# Fitting an antibody to an XRE family regulator

How can an antibody hold a surface that mixes small hydrophobic patches with exposed backbone and polar side chains? Nonpolar groups need a close fit, while polar groups need partners to replace the water they lose. This is the problem posed by a DNA-binding XRE family transcriptional regulator from Eubacteriales, where the site spans an N-terminal loop, the following helix and nearby residues.

Target sequence, possibly one domain of the protein: MKDIQITLAAARVNAGLTQSQVADRLHVGKQTIVNWEKGKTEPQIKQARALSEIYNMPLDFIFLPSESD

Starting antibody Fv: VH: EVQLVESGAEVKKPGASVKVSCKASGYTFTDIQLHWVRQAPGQRLEWMGWIYPRNGNTKYSQKFQDRVTITRDTSASTAYMELSSLRSEDTAIYYCARPGFGYDRRRNVVSFSSLEYWGQGTLVTVSS VL: QSALTQPASVSGSPGQSITISCTGTSSDIGGNNYVSWFQQHPGKAPKLMLYDVSKRPSGVSSRFSGSKSGNTASLTISGLQAEDEADYYCSSLGDDLEIVFGGGTKLTVL

Computed backbone of the complex, before any changes:
């Protein structure tokens, strides 16, 4: 079976963290987390690795939508 | 293949505590939240709280936060719910439940669904 | 903690469509909360029928559909069958990561 990934919002909710809590840990605004979860912007690789640690979820399991390249 | 198996029925006196277990199988226990929900006879479902087994973090319903403790033993793939200072109105079936994840075939990704997998329920009777 | 409002009972005949409502506020049903519906037969654990307003888990019949308008979510069952007779609960999962259930609706198939 192909490995299935999880959305950022689902990973966060599963980890039991509010958007404000994640924003505080990453030292970003809450709207940044909202925008990532809506797909309006993407986290940088360093931020994605931090999310993997915060959510206790392997980065390979987290769906990060690719840009059109 | 996901299974949640709860401990057997309990009869308790007012003022006692009860600890119900929920053994998980068919998935990696530490990866996914577990919730506890109760239902008194003829009454609606009441959410009690969740635990994230990887780190033990919990969230409790405001109604129960003074009396409920949810824990886990990761080596046994088992979650526990302990309710203290029991009263007759705590007579209920206590369920453990786990979220599911909805599949988007096109993107090969899942999103959070609701409580999809349920234990069989544990009847706790509180009587003098 | 706010409760979600459901009718106490609804009824329908085999083959009909029925709708069960679930009314909350702009901070739950009307907001960004995950809205779900559960079916419960007597003596059984609840079964998830719909999540995120209108999405069906695998194995749930397409006769079950969901929608939301304003502060009210709706579960519609088309082609009503005898085995649909059960209790139905809506629920909401919000920003505070707490779940709130509705009071439940008893569906009778006549």
């Amino acid at each position: 079976m192909k490995d299935i990934q999880i959305t950022l919002a689902a990973a966060r909710v599963n980890a039991g963290l509010t958007q404000s809590q994640v924003a505080d840990r990453l030292h970003v605004g809450k709207q940044t987390i909202v925008n990532w979860e809506k797909g309006k912007t993407e986290p940088q690789i360093k931020q994605a690795r931090a999310l993997s640690e915060i959510y206790n979820m392997p980065l390979d399991f987290i769906f990060l939508p690719s840009e059109s390249d | 293949e996901v299974q949640l198996v709860e401990s057997g029925a309990e009869v308790k006196k007012p003022g006692a505590s009860v600890k119900v277990s929920c053994k998980a199988s068919g998935y990696t226990f530490t990866d996914i939240q577990l919730h506890w929900v109760r239902q008194a006879p003829g009454q609606r479902l009441e959410w009690m709280g969740w635990i994230y087994p990887r780190n033990g973090n919990t969230k409790y319903s405001q109604k129960f936060q003074d009396r409920v403790t949810i824990t886990r033993d990761t080596s046994a793939s088992t979650a526990y719910m302990e309710l203290s200072s029991l009263r007759s109105e705590d007579t209920a079936i206590y369920y453990c439940a786990r979220p599911g994840f909805g599949y988007d075939r096109r993107r090969n990704v899942v999103s959070f669904s609701s409580l999809e997998y349920w234990g069989q329920g544990t009847l706790v009777t509180v009587s003098s | 903690q706010s409760a979600l409002t459901q009718p106490a009972s609804v009824s329908g005949s085999p083959g009909q469509s029925i709708t069960i409502s679930c009314t909350g506020t702009s901070s739950d049903i009307g907001g960004n909360n995950y809205v779900s519906w559960f079916q419960q037969h007597p003596g059984k654990a609840p079964k998830l029928m719909l999540y995120d307003v209108s999405k069906r888990p695998s194995g749930v019949s397409s006769r079950f559909s969901g929608s939301k308008s304003g502060n009210t979510a709706s579960l519609t069952i088309s082609g009503l069958q005898a085995e649909d007779e059960a209790d139905y609960y809506c629920s909401s999962l919000g920003d505070d990561l707490e779940i709130v259930f509705g009071g439940g609706t008893k569906l009778t198939v006549l």

All structures and binding effects here are inferred by computation, not observed. Antibody residues carry HC or LC for the heavy or light chain, and unprefixed residues belong to the target. Numbering is sequential along each chain. Each design is built on and compared with the current lead, initially the starting Fv.

## 1. HC Y52D and HC R54K

Q: What follows from making HC Y52D and HC R54K together in CDR-H2?

A: Predicted binding is greatly reduced. In the current lead, HC Tyr52 rests against Ala15 and HC Arg54 against Asn56. The variant has no reliable docked position, so its contacts cannot be read. Replacing an aromatic ring with a charge beside a methyl group may be costly, but either substitution could be responsible.

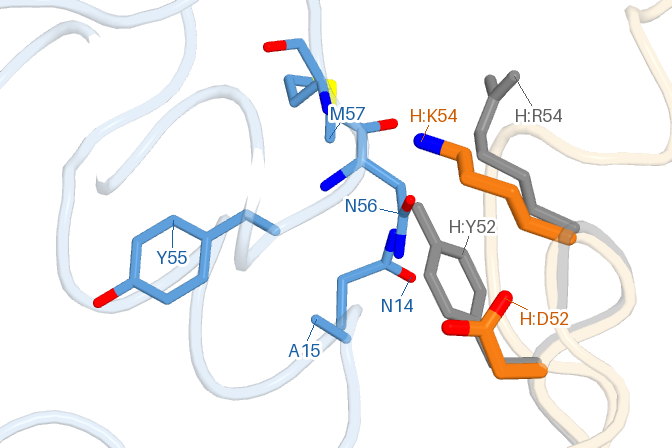
HC Y52D and HC R54K are laid onto the earlier pose near Asn14, Ala15, Tyr55 and Asn56, with old side chains gray, new ones orange and target residues blue. These views use one predicted model apiece and draw its polar contacts as dashes; only those that persist from model to model count as bonds in the text.

## 2. HC I32V and LC L93Y

Q: How does the antibody respond to HC I32V in CDR-H1 with LC L93Y in CDR-L3?

A: It is a poorer predicted binder. HC Ile32 only grazes Asn14, as LC Leu93 does Val13, and neither replacement keeps a steady contact. The pose shifts, and HC Asp31 and HC Gln33 lose their backbone hydrogen bonds to Asn14. Despite new contacts elsewhere, this suggests that peripheral residues help position their neighbours.

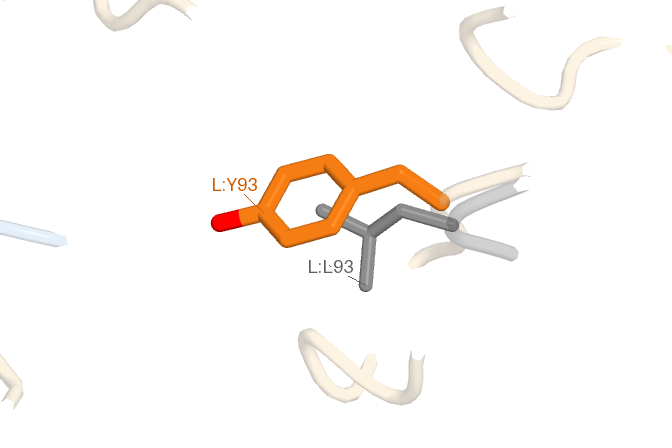
LC L93Y is shown with the old binder laid onto the new pose, and no target residue is near enough to draw.

## 3. HC R54Y and HC F101D

Q: What happens when HC R54Y accompanies HC F101D in CDR-H3?

A: The design underperforms badly in silico. No dependable pose emerges to show what replaces the packing of HC Arg54 on Asn56, or of HC Phe101 on Ile6 and Asn14. A carboxylate beside hydrophobic Ile6 is a plausible liability, though its effect is not isolated.

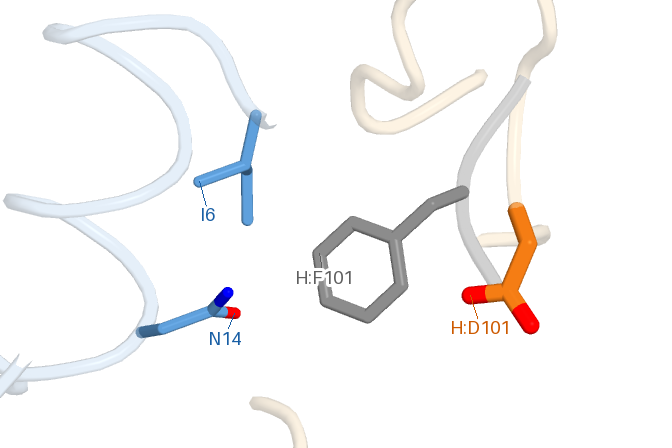
HC F101D is shown with Ile6 and Asn14.

## 4. HC Y52L and HC V109Q

Q: Where does pairing HC Y52L with HC V109Q leave the design?

A: It ranks lower. HC Leu52 still meets Ala15. However, HC Val109 lies against Gln5, Ile6, Thr7 and Phe63, whereas glutamine keeps only Thr7. HC Arg107 also leaves Phe63, while LC Asp95 gains a salt bridge to Lys30. A compact nonpolar side chain probably suits HC 109 better than a flexible amide.

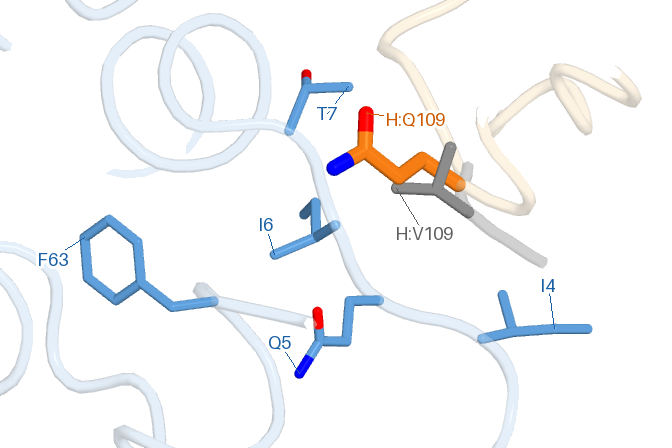
HC V109Q is shown with Ile4, Gln5, Ile6, Thr7 and Phe63.

## 5. HC D31L and HC V110L

Q: What is the effect of introducing leucines through HC D31L and HC V110L?

A: Predicted binding is improved, and this design becomes the current lead. HC 31 keeps its backbone hydrogen bond to Asn14. Like the valine before it, HC Leu110 packs against Ile4 and Ile6 and pairs its backbone with Gln5 and Thr7. The longer side chain may fill the space by the isoleucines better, but the contacts show no clear gain, and HC Asn108 loses a hydrogen bond to Asp3.

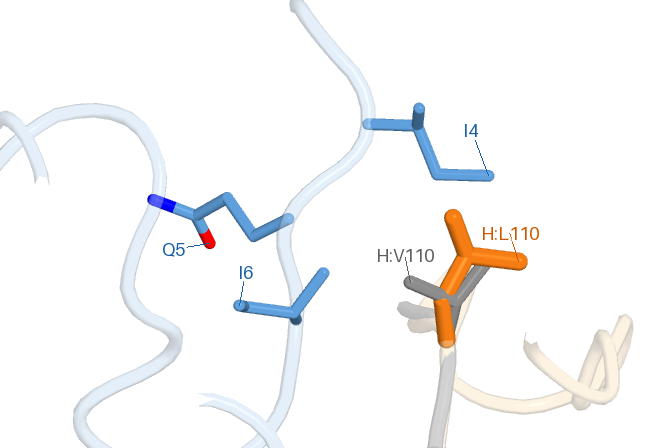
HC V110L is shown with Ile4, Gln5 and Ile6.

## 6. HC Q33A and LC D96Q

Q: How do HC Q33A and LC D96Q affect the interface?

A: The variant is predicted to bind more weakly. The HC Gln33 side chain hydrogen-bonds to the backbone of Val13 and Asn14. Alanine cannot do this, although it keeps its own backbone bond and packing with Asn14. LC 96 only brushes Thr18 in either form, so the missing amide is the likelier cause.

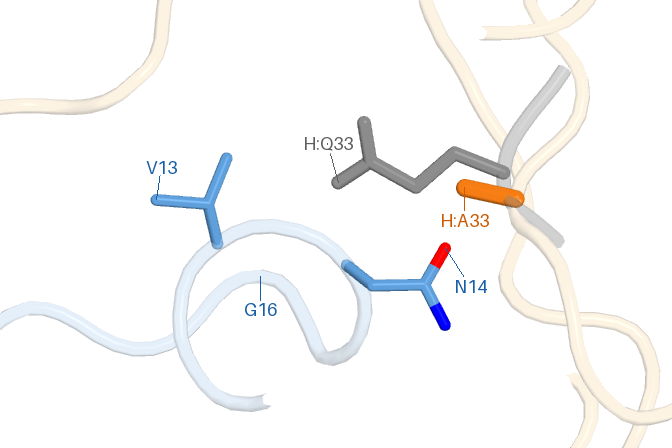
HC Q33A is shown with Val13, Asn14 and Gly16.

## 7. HC Q33A and HC N55S

Q: What if HC Q33A is combined with HC N55S instead?

A: This design ranks lower too. The side-chain bonds to Val13 and Asn14 disappear again, now along with the packing on Asn14. HC 55 stays in faint contact with Asn56. Seeing the same loss with different partners strengthens the inference that glutamine matters at HC 33.

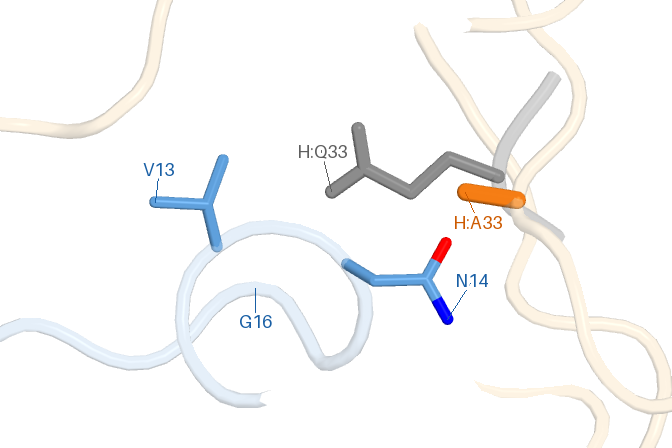
HC Q33A appears beside Val13, Asn14 and Gly16.

## 8. HC F101L and LC L97F

Q: What comes of exchanging aromatic and aliphatic side chains through HC F101L and LC L97F?

A: Predicted binding is reduced. HC Phe101 touches Ala10 in the current lead, but leucine finds no stable contact. LC Phe97 covers the same residues as the leucine it replaces: Val13, Gly16, Leu17 and Thr18. Contacts also rearrange around CDR-H2, and HC Val109 leaves Ile6. The ring at HC 101 may supply reach that leucine lacks.

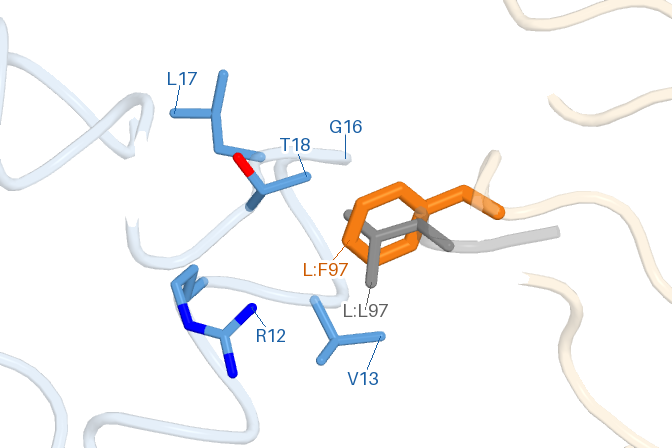
LC L97F is shown with Arg12, Val13, Gly16, Leu17 and Thr18.

## 9. HC I32T and LC L97I

Q: How does a design carrying HC I32T and LC L97I fare?

A: It underperforms in silico. HC 32 remains at the fringe of Asn14, but LC Ile97 trades the leucine's broad packing for glancing contact with Arg12 and Leu17. HC Gln33 also loses its backbone bond and packing with Asn14. Isoleucine branches closer to the backbone and may fit less well, or threonine may unsettle CDR-H1.

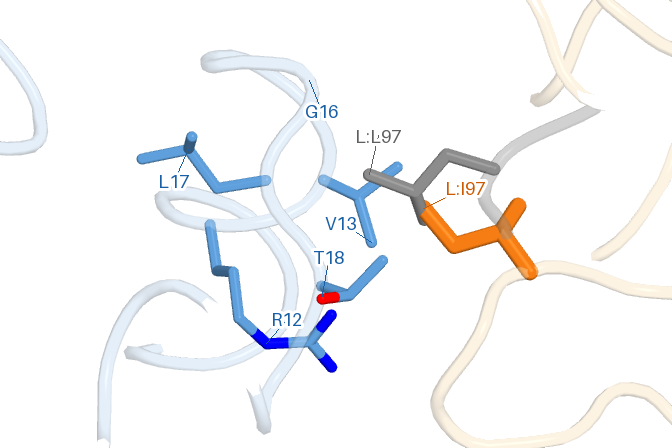
LC L97I is shown with Arg12, Val13, Gly16, Leu17 and Thr18.

## 10. HC P99L and HC F112L

Q: What do HC P99L and HC F112L do at opposite ends of CDR-H3?

A: The pair is predicted to bind more tightly and is carried into the current lead. HC Pro99 has no steady contact, whereas leucine packs against Asn14, which HC Phe101 now also reaches. HC Leu112 preserves the phenylalanine's contacts with Ala10 and Val13. Fuller coverage of the helix may explain the gain, though the substitutions cannot be credited separately.

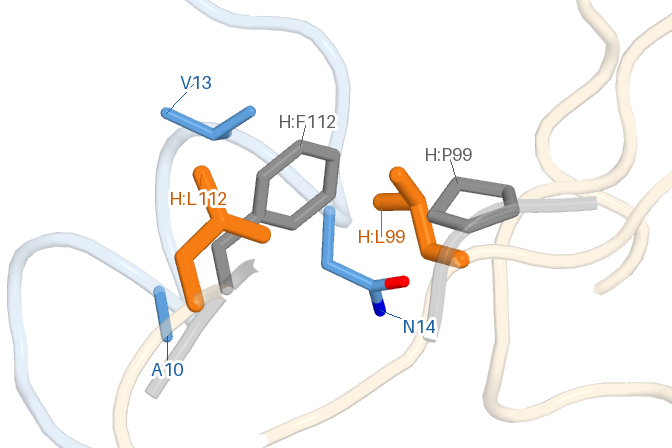
HC F112L and HC P99L are shown with Ala10, Val13 and Asn14.

## 11. HC L31D and HC L99P

Q: What happens when HC L31D and HC L99P bring back the starting residues?

A: The result is a poorer predicted binder. HC 31 keeps its backbone bond to Asn14, but proline gives up the leucine's packing there. HC Phe101 loses Ala10 and Asn14, and HC Tyr103 loses Ile4. HC Leu99 may therefore help seat the whole loop.

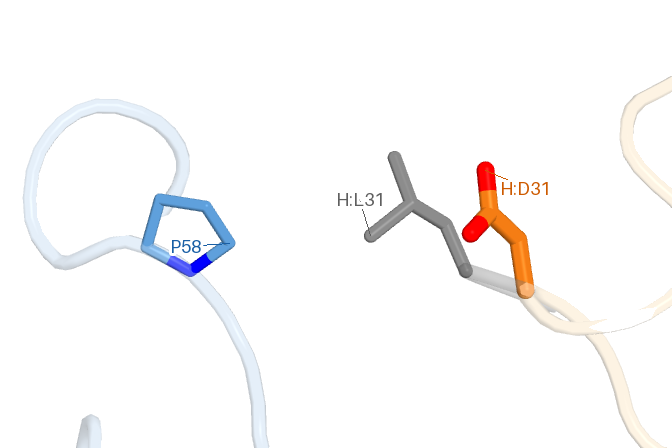
HC L31D is shown with Pro58.

## 12. HC F101I and LC L97I

Q: How does the site respond to isoleucines from HC F101I and LC L97I?

A: The design ranks far lower. HC Phe101 spans Ile6, Ala10 and Asn14, while isoleucine merely skims Ile6. LC Ile97 retains Gly16 and Leu17, exchanging Thr18 for Val13. HC Leu99 also leaves Asn14, and LC Asp95 loses its salt bridge to Lys30. Hydrophobicity alone seems insufficient, with shape mattering as well.

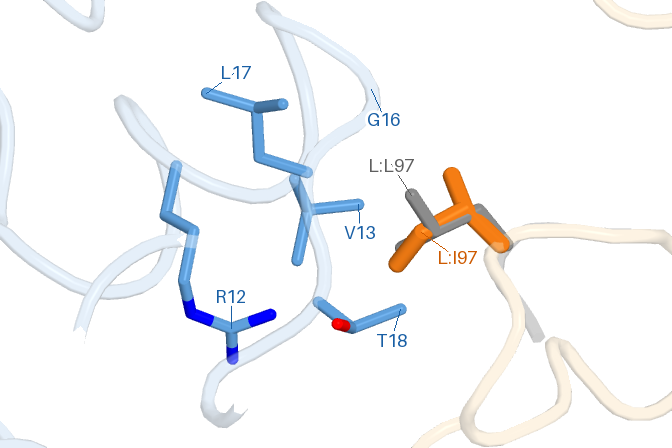
LC L97I appears beside Arg12, Val13, Gly16, Leu17 and Thr18.

## 13. HC L31D and HC Y103L

Q: What results from joining HC L31D with HC Y103L?

A: This design outperforms the current lead in silico and replaces it. HC Asp31 keeps the backbone bond to Asn14, and HC Leu103 packs on Ile4 as tyrosine does. HC Asn108 gains packing on Ile4 and a backbone bond with Gln5, which HC Val109 now also touches. Although CDR-H2 loses hydrogen bonds to Tyr55 and Asn56, the smaller leucine may let CDR-H3 settle against the N-terminal loop.

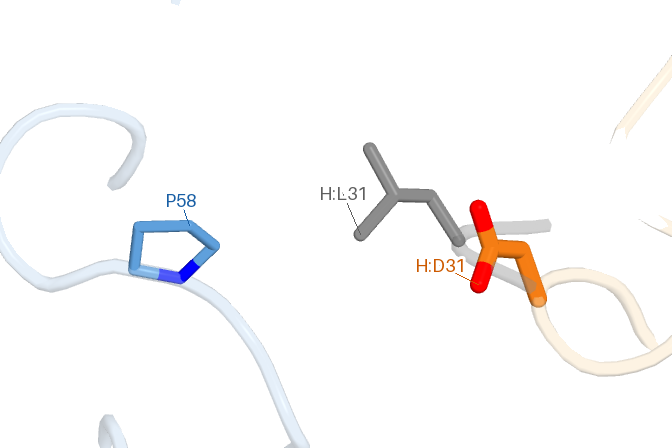
HC L31D appears with Pro58.

## 14. HC R107Q and LC D95Y

Q: What is the effect of removing charges with HC R107Q and LC D95Y?

A: Predicted binding is essentially unchanged, so the current lead stays. HC Arg107 packs on Phe63, while glutamine only grazes it and Lys2. LC Asp95 forms salt bridges with Arg12 and Lys30 and both packs and hydrogen-bonds with Gln19; tyrosine just brushes Thr18. These losses do not explain the level outcome, although salt bridges often gain little over contact with water.

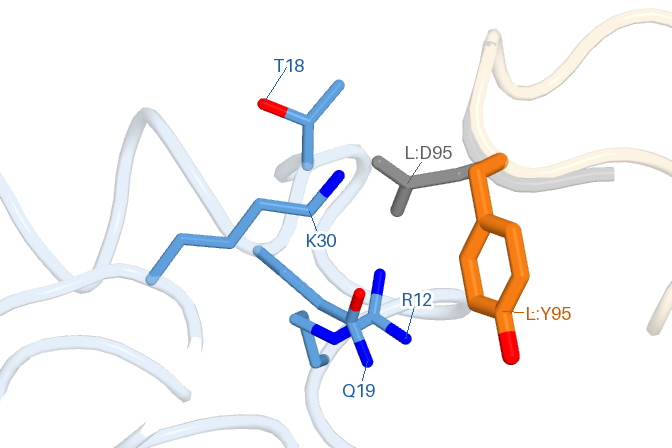
LC D95Y is shown with Arg12, Thr18, Gln19 and Lys30.

## 15. HC L103Y and HC L112F

Q: What does returning to aromatic rings through HC L103Y and HC L112F do?

A: Predicted binding is reduced. HC 103 still meets Ile4, HC 112 still meets Ala10 and Val13, and HC Val109 even gains Thr7. The contacts offer no explanation, but leucine may fit more comfortably at one or both positions.

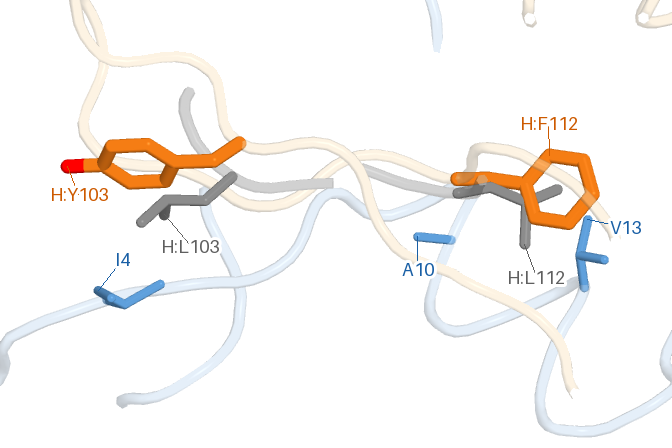
HC L112F and HC L103Y are shown with Ile4, Ala10 and Val13.

## 16. HC D31N and HC R54N

Q: How do the neutral amides of HC D31N and HC R54N compare?

A: The design ranks about level, and the current lead is kept. HC Asn31 preserves the backbone bond to Asn14, and HC Asn54 packs on Asn56 as arginine does. Neither contact appears to need a charge.

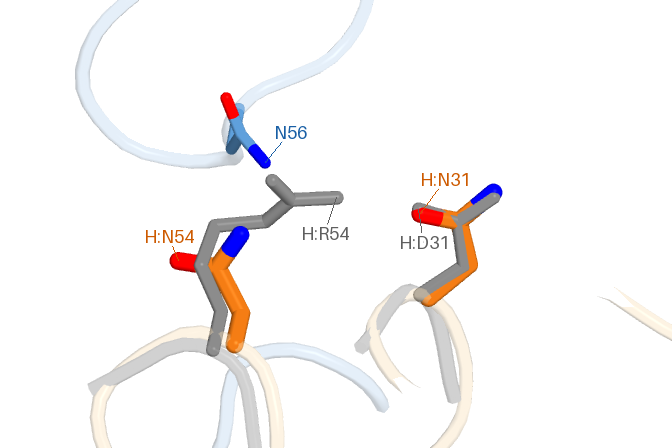
HC D31N and HC R54N are shown with Asn56.

## What the target wants

Design 13 is the best overall and ranks far higher than the start, with a confidently predicted interface. It carries HC P99L, HC Y103L, HC V110L and HC F112L, all in CDR-H3.

Final sequence: VH: EVQLVESGAEVKKPGASVKVSCKASGYTFTDIQLHWVRQAPGQRLEWMGWIYPRNGNTKYSQKFQDRVTITRDTSASTAYMELSSLRSEDTAIYYCARLGFGLDRRRNVLSLSSLEYWGQGTLVTVSS VL: QSALTQPASVSGSPGQSITISCTGTSSDIGGNNYVSWFQQHPGKAPKLMLYDVSKRPSGVSSRFSGSKSGNTASLTISGLQAEDEADYYCSSLGDDLEIVFGGGTKLTVL

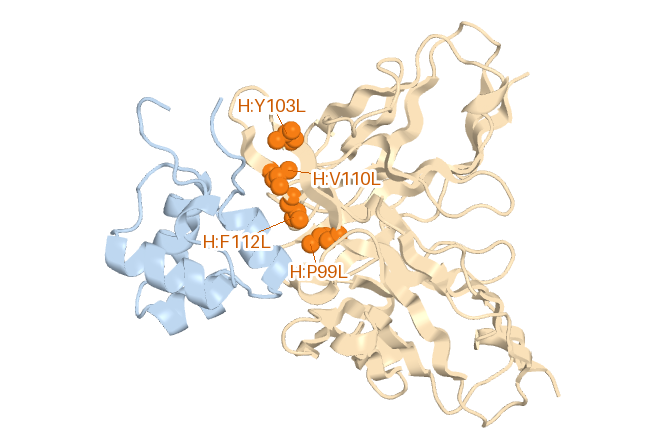
The final complex shows the target in pale blue, the binder in pale orange and side chains that differ from the start as orange spheres.

The predictions favor a CDR-H3 that pairs its backbone with Gln5 and Thr7 and covers the nearby surface with well-fitted nonpolar groups. That means leucines at HC 103 and HC 110 against Ile4, valine at HC 109 by Ile6 and Phe63, and leucines at HC 99 and HC 112 along the helix. They also favor phenylalanine at HC 101, glutamine at HC 33 to bond with the Val13 and Asn14 backbone, and leucine at LC 97 over Gly16 to Thr18.

Charge appears negotiable at HC 31, HC 54, HC 107 and LC 95. The predictions discourage removing the HC 33 amide or the HC 101 ring, placing a polar group at HC 109, and replacing HC Tyr52, HC Ile32 or LC Leu97 with the residues tried. Because every design changes a pair of residues, these preferences remain inferences about the individual positions.